# Reshaping a nanobody against a LysR family regulator

The starting design is a 126-residue nanobody (VHH) set against a helical surface of a LysR family transcriptional regulator from Comamonas thiooxydans. The target sequence may cover just one domain of that protein.

Target: MSKIDRVLRSNLKLRHLQLLVALDQFRHLGRAAEFLAVTQPAVSKTLAEVERMLGMVLFERSTRGTEPTAAGVSMVRFARSVLAGFERTRDEMAAEASGARGRTTKKQVRMQKSP

Starting nanobody: QVQLQESGGGLVQAGGSLRLSCAASERISNSYVIGWFRQGPGKEREFAAAIDFFLEQTYYADSVKGRFTISRDNDKNTVYLQMNSLKPDDTAVYYCAARRFSLSGSVYGPESYDYWGQGTQVTVSS

Modelled complex:
């Protein structure tokens, strides 16, 4: 089973993806923890859990802090894409549930594309 | 404290173009989202476009998609809204706004934005 297939079958959560992006943005566990409003040990524990689920090392410590591996760069790019997709979908779902969106007066039905 | 100042508004004929600028008082951190909102005569303030520096993504209202392009300068203290193929319905006061990225906030909702500029008038004549 390929490593990418493990991503598709994993229990990855949106907050795991946010953590990966924050680690890439700040390159420092403490600064990422501050941004995420959690403790640094919590960031470290969550990163280890994500790495275990995927069977990949995503970030390594260096003299300048925390650096992404090649797999880490790829997973951060994936994480950004998924979180953006969630943002777009969340707005559509909220508007359907309540009928209130704070948007233009006209909407067109959006067709979803197959892969 | 981020202070925002819009510029570049004005009068333009339908089909024309304008570029709006949103200048920030300091370099915009990569943890921020910058949005453009507009308020037409007798209407509520509505979302037009946003650039999310944390997710490295751009967002557009359906009414402007394909015509408007949001971007930032190399110094990361100015965000631009390039508006092409302008229509009379695009007439509005355009506001730029800023917020930190959060999973609990919506890029589309003005209530999620903490800092606002004064606005710049765009008028599109037929």

With residues numbered sequentially along each chain, the nanobody's CDR1 sits beside target Q25 and F35. CDR2 reaches from target Q18, V21 and A22 across to the stretch between R80 and R88, while CDR3 meets target Q18, F35, E87, R90 and D91.

Every structure and outcome here is a computed prediction, with no experimental check. Each round makes substitutions in the incumbent, the best design so far, and compares the variant with it.

## Round 1: G105R

Binder G105, in CDR3, hydrogen-bonds through its backbone to target R90. Variant G105R has far lower predicted affinity than the incumbent and is dropped.

No reliable pose emerges. Arginine may crowd a loop that needs glycine's small size, and it would bring positive charge close to target R90.

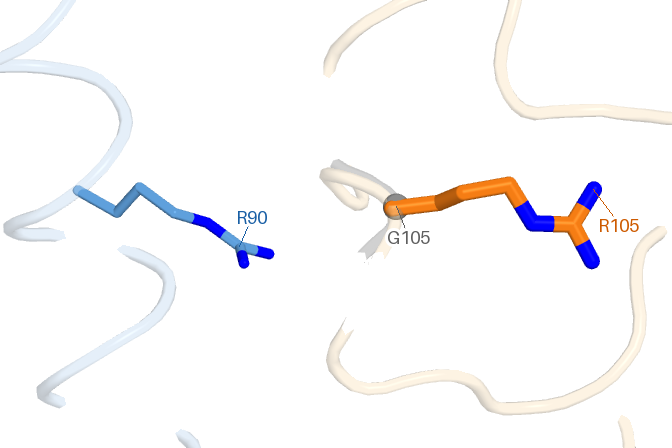
G105R near target R90, with the old side chain in gray, the new one in orange and target residues in blue. Here and below, any dashes link polar atoms that lie close in one sampled model; a bond that most other predictions lack is treated as absent in the text.

## Round 2: Y59T/S104Y

Binder Y59 rests against target E87 and R88, while binder S104 only grazes target R90. With Y59T/S104Y, the interaction is predicted to weaken, so the incumbent stays.

The variant's placement is uncertain. Threonine probably cannot cover the surface that the tyrosine ring does, though either substitution could be responsible.

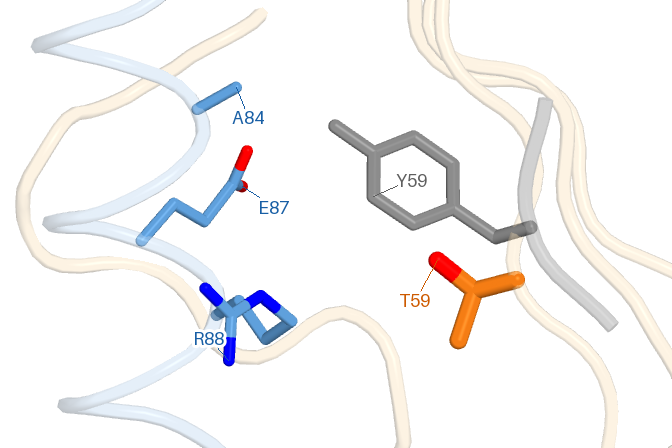
Y59T beside target A84, E87 and R88.

## Round 3: F54L

Binder F54 nestles among target Q18, V21, A22, Q25 and F35, and its backbone hydrogen-bonds to target Q25 and R80. The F54L variant is expected to bind much more weakly than the incumbent and is set aside.

It has no dependable pose. Leucine is still hydrophobic, so the loss suggests that this pocket needs the size or flat shape of the ring.

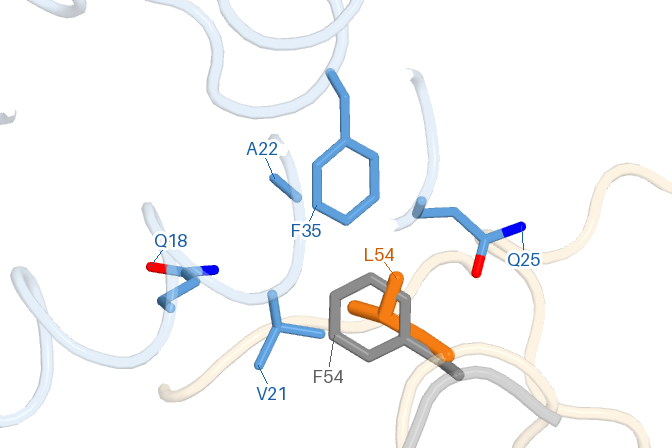
F54L among target Q18, V21, A22, Q25 and F35.

## Round 4: S31G/F54V

Binder S31 touches target F35, which also borders the pocket holding binder F54. Against the target, S31G/F54V is predicted to perform far worse than the incumbent, which remains.

The binding position is again unresolved. Valine would fill even less of the pocket than leucine, although removing the serine side chain may contribute too.

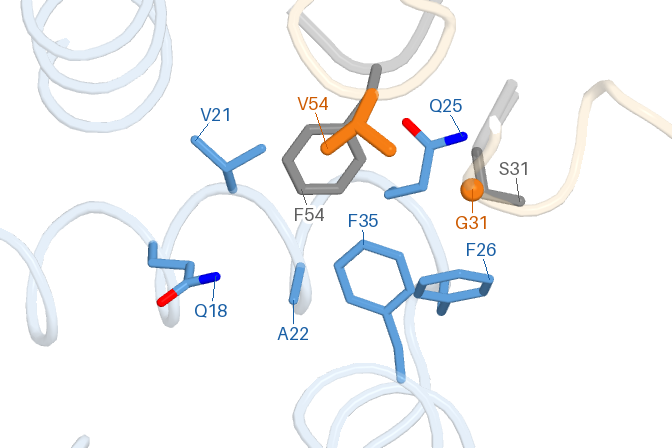
S31G/F54V near target V21, A22, F26 and F35.

## Round 5: N30G/F101W

Binder N30 lies against target Q25 and hydrogen-bonds to it, and binder F101 contacts target Q18 and F35. The predicted effect of N30G/F101W on binding is favorable, making this the new incumbent.

W101 keeps the phenylalanine's contacts and adds a hydrogen bond to target E87, while G30 only brushes target Q25. The pose shifts, and binder F54 loses touch with target Q18 and Q25. Tryptophan's combination of a broad ring and an NH donor plausibly suits this partly polar site, but its contribution is not tested alone.

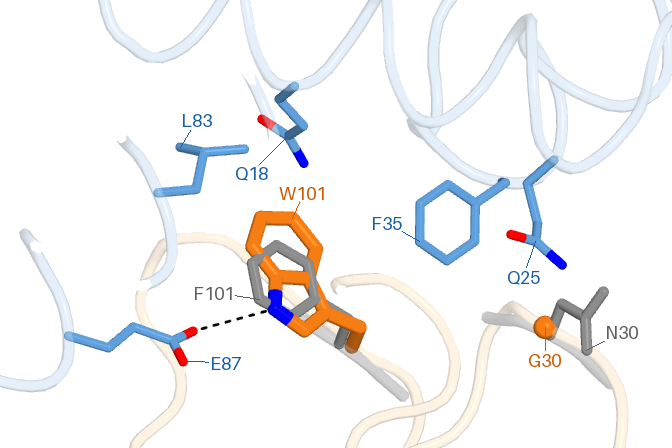
N30G/F101W with target Q18, Q25, F35 and E87.

## Round 6: F54H/G105V

Binder F54 now touches target V21, A22 and F35, with a backbone hydrogen bond to target R80. Binder G105 retains its backbone bond to target R90. Variant F54H/G105V falls far below the incumbent in predicted affinity and is discarded.

No trustworthy pose is found. Histidine may be too polar for the pocket, and branched valine may strain the loop at the glycine position.

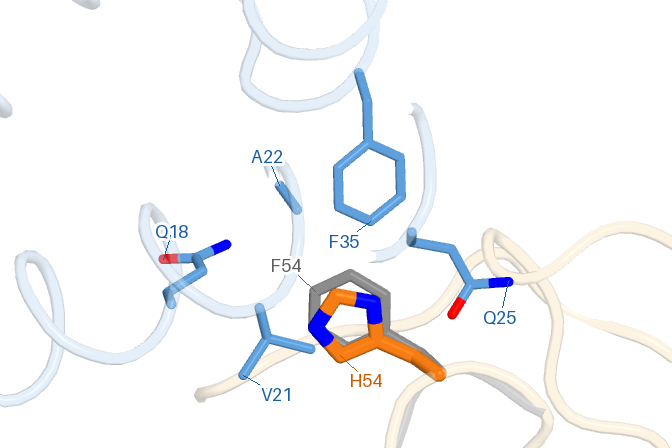
F54H among target V21, A22, Q25 and F35.

## Round 7: S31T/L55K

Binder S31 now meets target F26 and F35, and binder L55 lies across target R80, L83 and A84. S31T/L55K is predicted to undermine the interaction severely, and neither substitution is kept.

The variant cannot be placed with confidence. Lysine is the likelier culprit, since it would put charge on a nonpolar patch next to a target arginine, but threonine is not cleared.

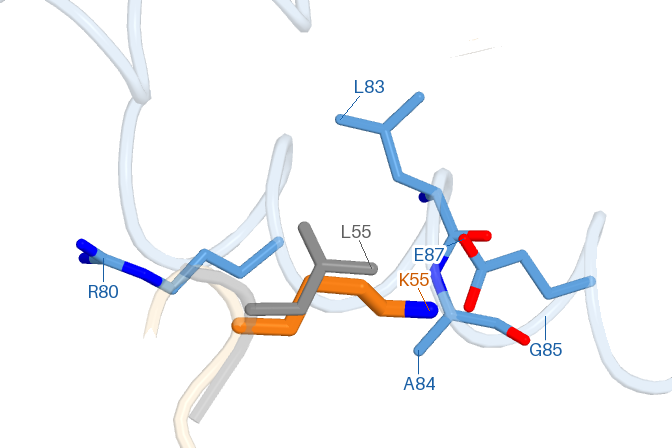
L55K beside target R80, L83 and A84.

## Round 8: S31L/F53E

Binder S31 contacts target F26 and F35, while binder F53 hardly reaches target Q25. The S31L/F53E variant is expected to show much weaker binding, leaving the incumbent in place.

L31 keeps both aromatic neighbors, and the E53 backbone hydrogen-bonds to target Q25. In the shifted pose, binder F54 regains its Q25 contacts, while binder Q57 loses a hydrogen bond to target R88. These changes do not readily explain so large a drop.

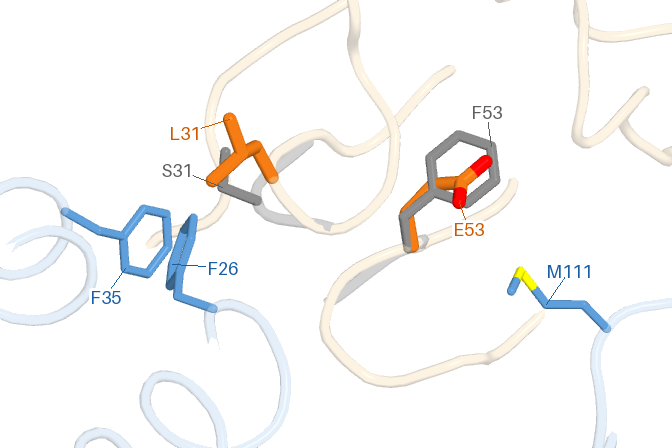
S31L/F53E with target F26 and F35.

## Round 9: F53L

Here the only residue changed is binder F53, with its faint contact to target Q25. F53L is predicted to perform on par with the incumbent and is not adopted.

Leucine is just as remote from target Q25. The ring at this position seems to contribute little directly to the interface.

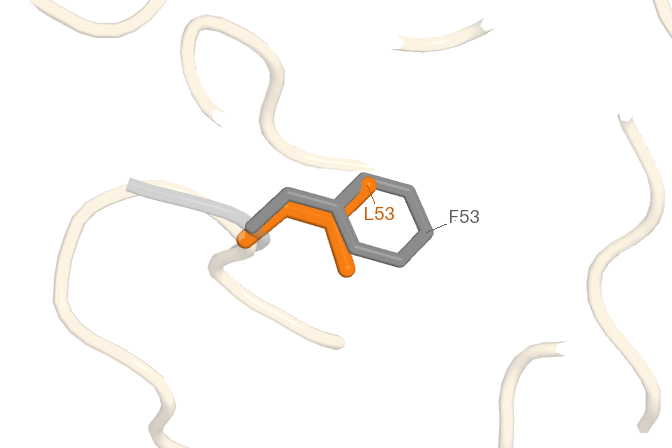
F53L, with no target residue close enough to be drawn.

## Round 10: G30N/S31M

Binder G30 skims target Q25, and binder S31 sits against target F26 and F35. The computed effect of G30N/S31M on binding is unfavorable, so the incumbent holds.

The restored asparagine recovers its hydrogen bond and side-chain contact with target Q25, and binder F54 re-engages that residue too. M31 touches target F35 but not F26. Losing F26 may matter, and extra bonds to Q25 evidently do not guarantee a better prediction.

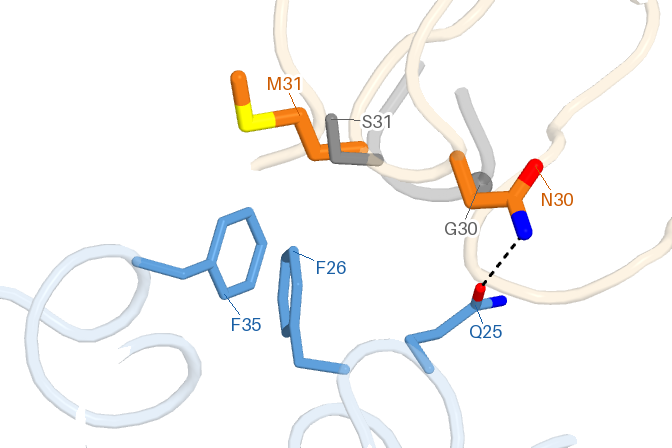
G30N/S31M near target Q25, F26 and F35.

## Round 11: F54K

Binder F54 occupies the pocket lined by target V21, A22 and F35. Variant F54K has much lower predicted affinity than the incumbent and is rejected.

No credible pose results. Lysine gives up the ring and would have to shed water from its charged tip to enter a largely hydrophobic site, which is probably costly.

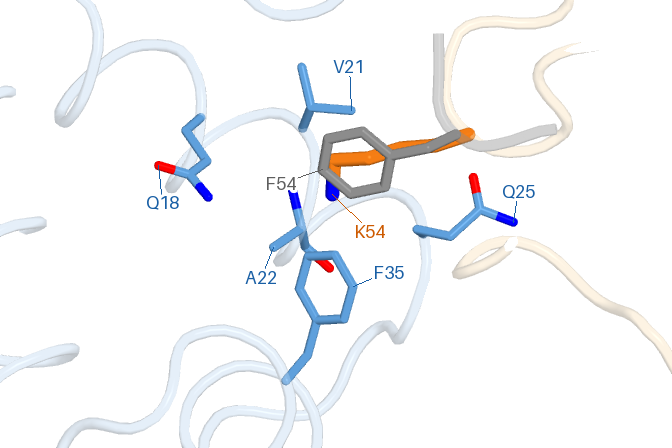
F54K among target V21, A22, Q25 and F35.

## Round 12: D52N/Q57S

Binder D52 sits close to target E87, another negative charge. Binder Q57 touches target A84 and hydrogen-bonds to target R88. With D52N/Q57S, the predicted interaction is reinforced, and the variant becomes the incumbent.

N52 hydrogen-bonds to target E87, while S57 only grazes target A84, E87 and R88. As the pose adjusts, binder F54 settles against target Q25, and binder V107 gains contact with target E87 and a backbone bond to D91. Turning repulsion into a hydrogen bond is an appealing explanation, though the smaller serine may also help the loop settle.

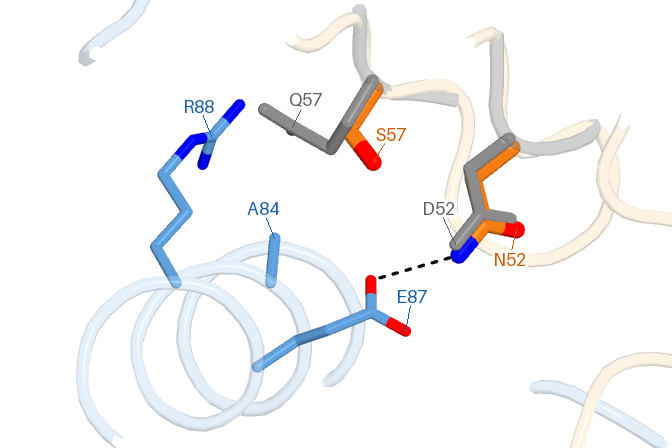
D52N/Q57S beside target A84, E87 and R88.

## Round 13: S57E/Y108R

Binder S57 lightly touches target A84, E87 and R88, and binder Y108 leans on target D91 and V109. The S57E/Y108R variant is expected to bind far more weakly than the incumbent and goes no further.

Both new residues form salt bridges, E57 with target R88 and R108 with target D91. However, the pose moves, separating binder F54 from target Q25, binder Y59 from target R88, and binder W101 from target F35. The charge pairs apparently fail to repay the lost aromatic packing.

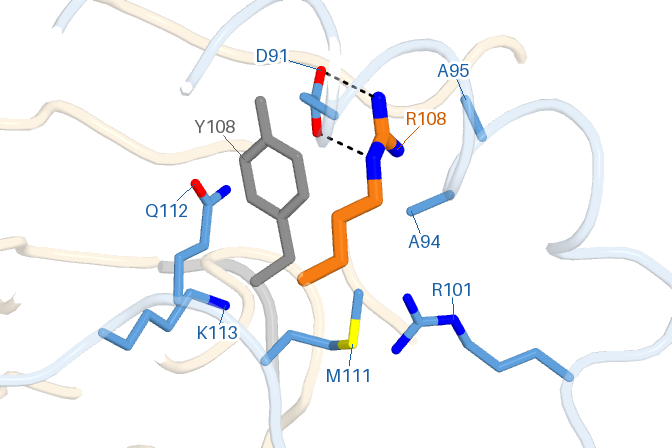
Y108R near target D91, A94 and A95.

## Round 14: L103I

Binder L103 contacts target L14 and F86, and its backbone hydrogen-bonds to target R90. Against the target, L103I performs about as well as the incumbent in the prediction, so leucine stays.

Isoleucine preserves these contacts despite a shift in pose. This hydrophobic spot seems to accept either branching pattern.

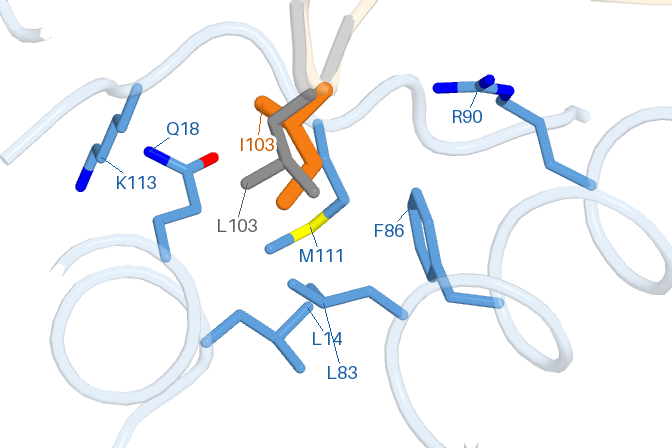
L103I among target L14, F86 and R90.

## Round 15: E56R

Binder E56 lies along target R80 and forms a salt bridge with it. The effect of E56R is predicted to be favorable for binding, and this variant takes over as incumbent.

The pose shifts, and R56 still lies against target R80, now with like charges close together. Arginines can stack their flat ends, but the contacts do not explain the gain. They do suggest that the salt bridge is dispensable.

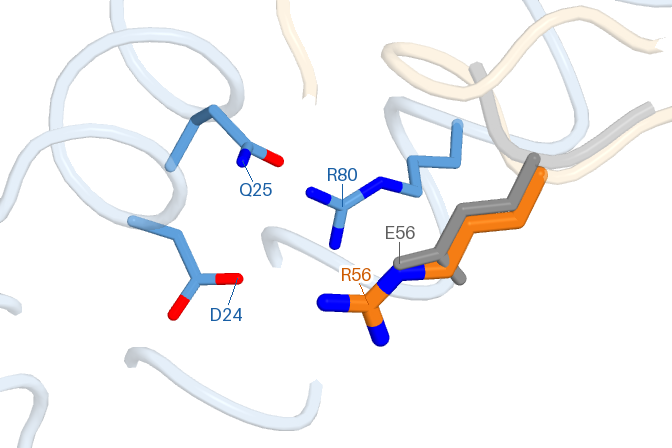
E56R near target D24, Q25 and R80.

## Round 16: L55D/V107A

Binder L55 covers target R80, L83 and A84. Binder V107 touches target E87 and makes a backbone hydrogen bond to target D91. Variant L55D/V107A shows far lower computed affinity, and the incumbent is retained.

The pose is too uncertain to interpret. Position 55 has now fared badly with either charge, consistent with a need for hydrophobic cover, although both tests include a second substitution.

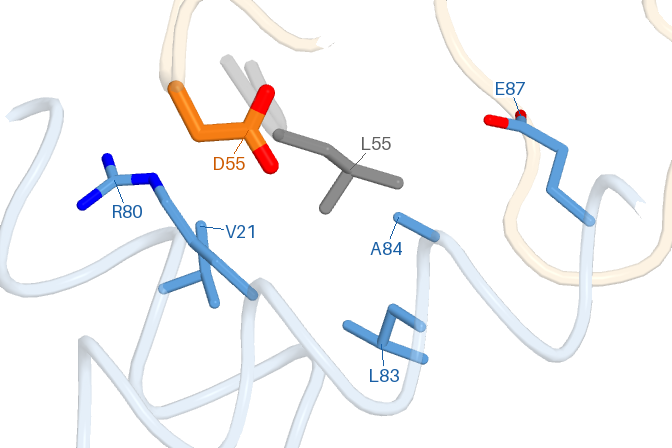
L55D beside target R80, L83 and A84.

## Round 17: S31I/S104Y

In the incumbent, binder S31 touches target F35 and binder S104 just reaches target R90. S31I/S104Y is predicted to strengthen the interaction, and both substitutions are carried forward.

I31 contacts target F26 and F35, while Y104 remains marginal to target R90. The pose shifts, and binder S106 gains a hydrogen bond to target D91. Isoleucine may fit the aromatic patch well, but the leucine and methionine variants caution against crediting hydrophobicity alone, and tyrosine could act through the loop. Its acceptance here also points toward Y59T as the problem in round 2.

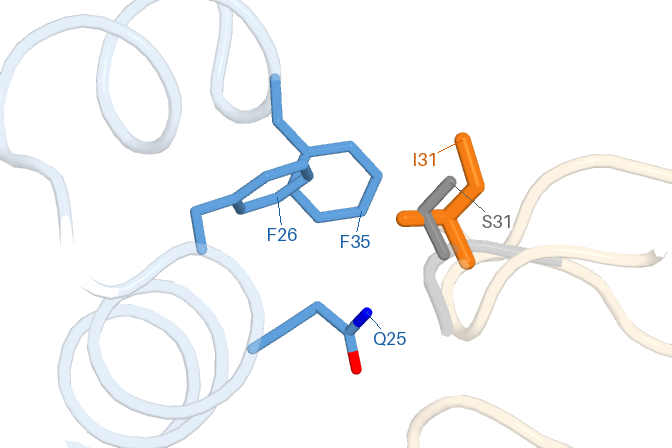
S31I beside target Q25, F26 and F35.

## Round 18: F54M/S57N

Binder F54 contacts target V21, A22, Q25 and F35, with its backbone bonded to target R80. Binder S57 skims target A84, E87 and R88. The F54M/S57N variant is expected to bind more weakly than the incumbent and is not kept.

M54 retains the phenylalanine's contacts in a shifted pose, N57 rests on target A84, and binder W101 picks up target L83. Flexible methionine may fill the pocket less snugly than a rigid ring, though asparagine could share the blame.

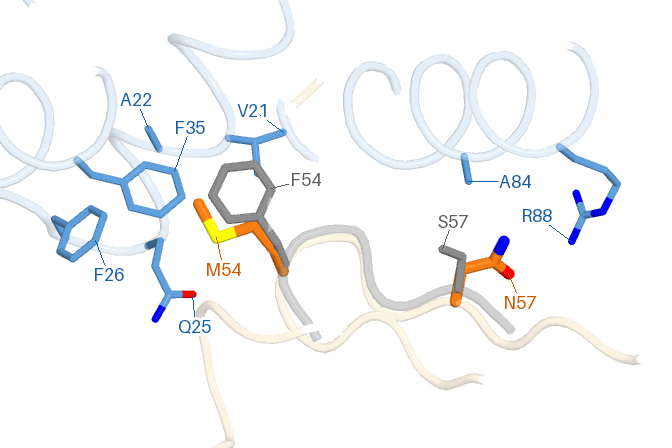
F54M/S57N with target V21, A22, Q25, F35 and A84.

## What this target wants

The best design is the round 17 variant, carrying N30G/S31I/D52N/E56R/Q57S/F101W/S104Y. It has a confidently modelled interface and is predicted to bind far better than the start.

Final nanobody: QVQLQESGGGLVQAGGSLRLSCAASERISGIYVIGWFRQGPGKEREFAAAINFFLRSTYYADSVKGRFTISRDNDKNTVYLQMNSLKPDDTAVYYCAARRWSLYGSVYGPESYDYWGQGTQVTVSS

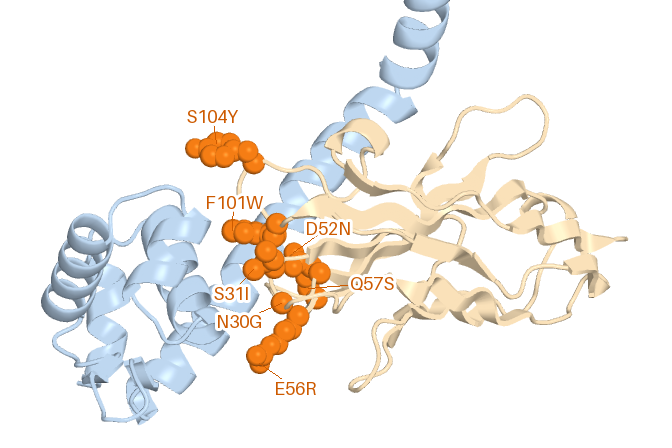
The final complex, with the target in pale blue, the binder in pale orange and side chains that differ from the start as orange spheres.

The predictions favor a hydrophobic center, above all phenylalanine at binder position 54, against target V21, A22, Q25 and F35. Around it, binder L55 covers target L83 and A84, I31 meets target F26 and F35, and W101 spans target Q18 and F35. Leucine or isoleucine at binder position 103 suits target F86.

Target E87 appears to want hydrogen-bond donors and positive charge. In the final design, binder N52, Y59 and W101 hydrogen-bond to it, and binder R99 forms a salt bridge. Backbone bonds from binder T58, L103, G105, V107 and Y108 secure the stretch containing target R88, R90 and D91. Glycine remains the preferred residue at binder position 105, and arginine beats glutamate at 56 for reasons that are unclear.

The predictions argue against replacing the ring at binder position 54 or putting arginine at 105. More tentatively, they disfavor charge at 55, an acid at 52, shrinking Y59, and salt bridges gained at the expense of aromatic packing.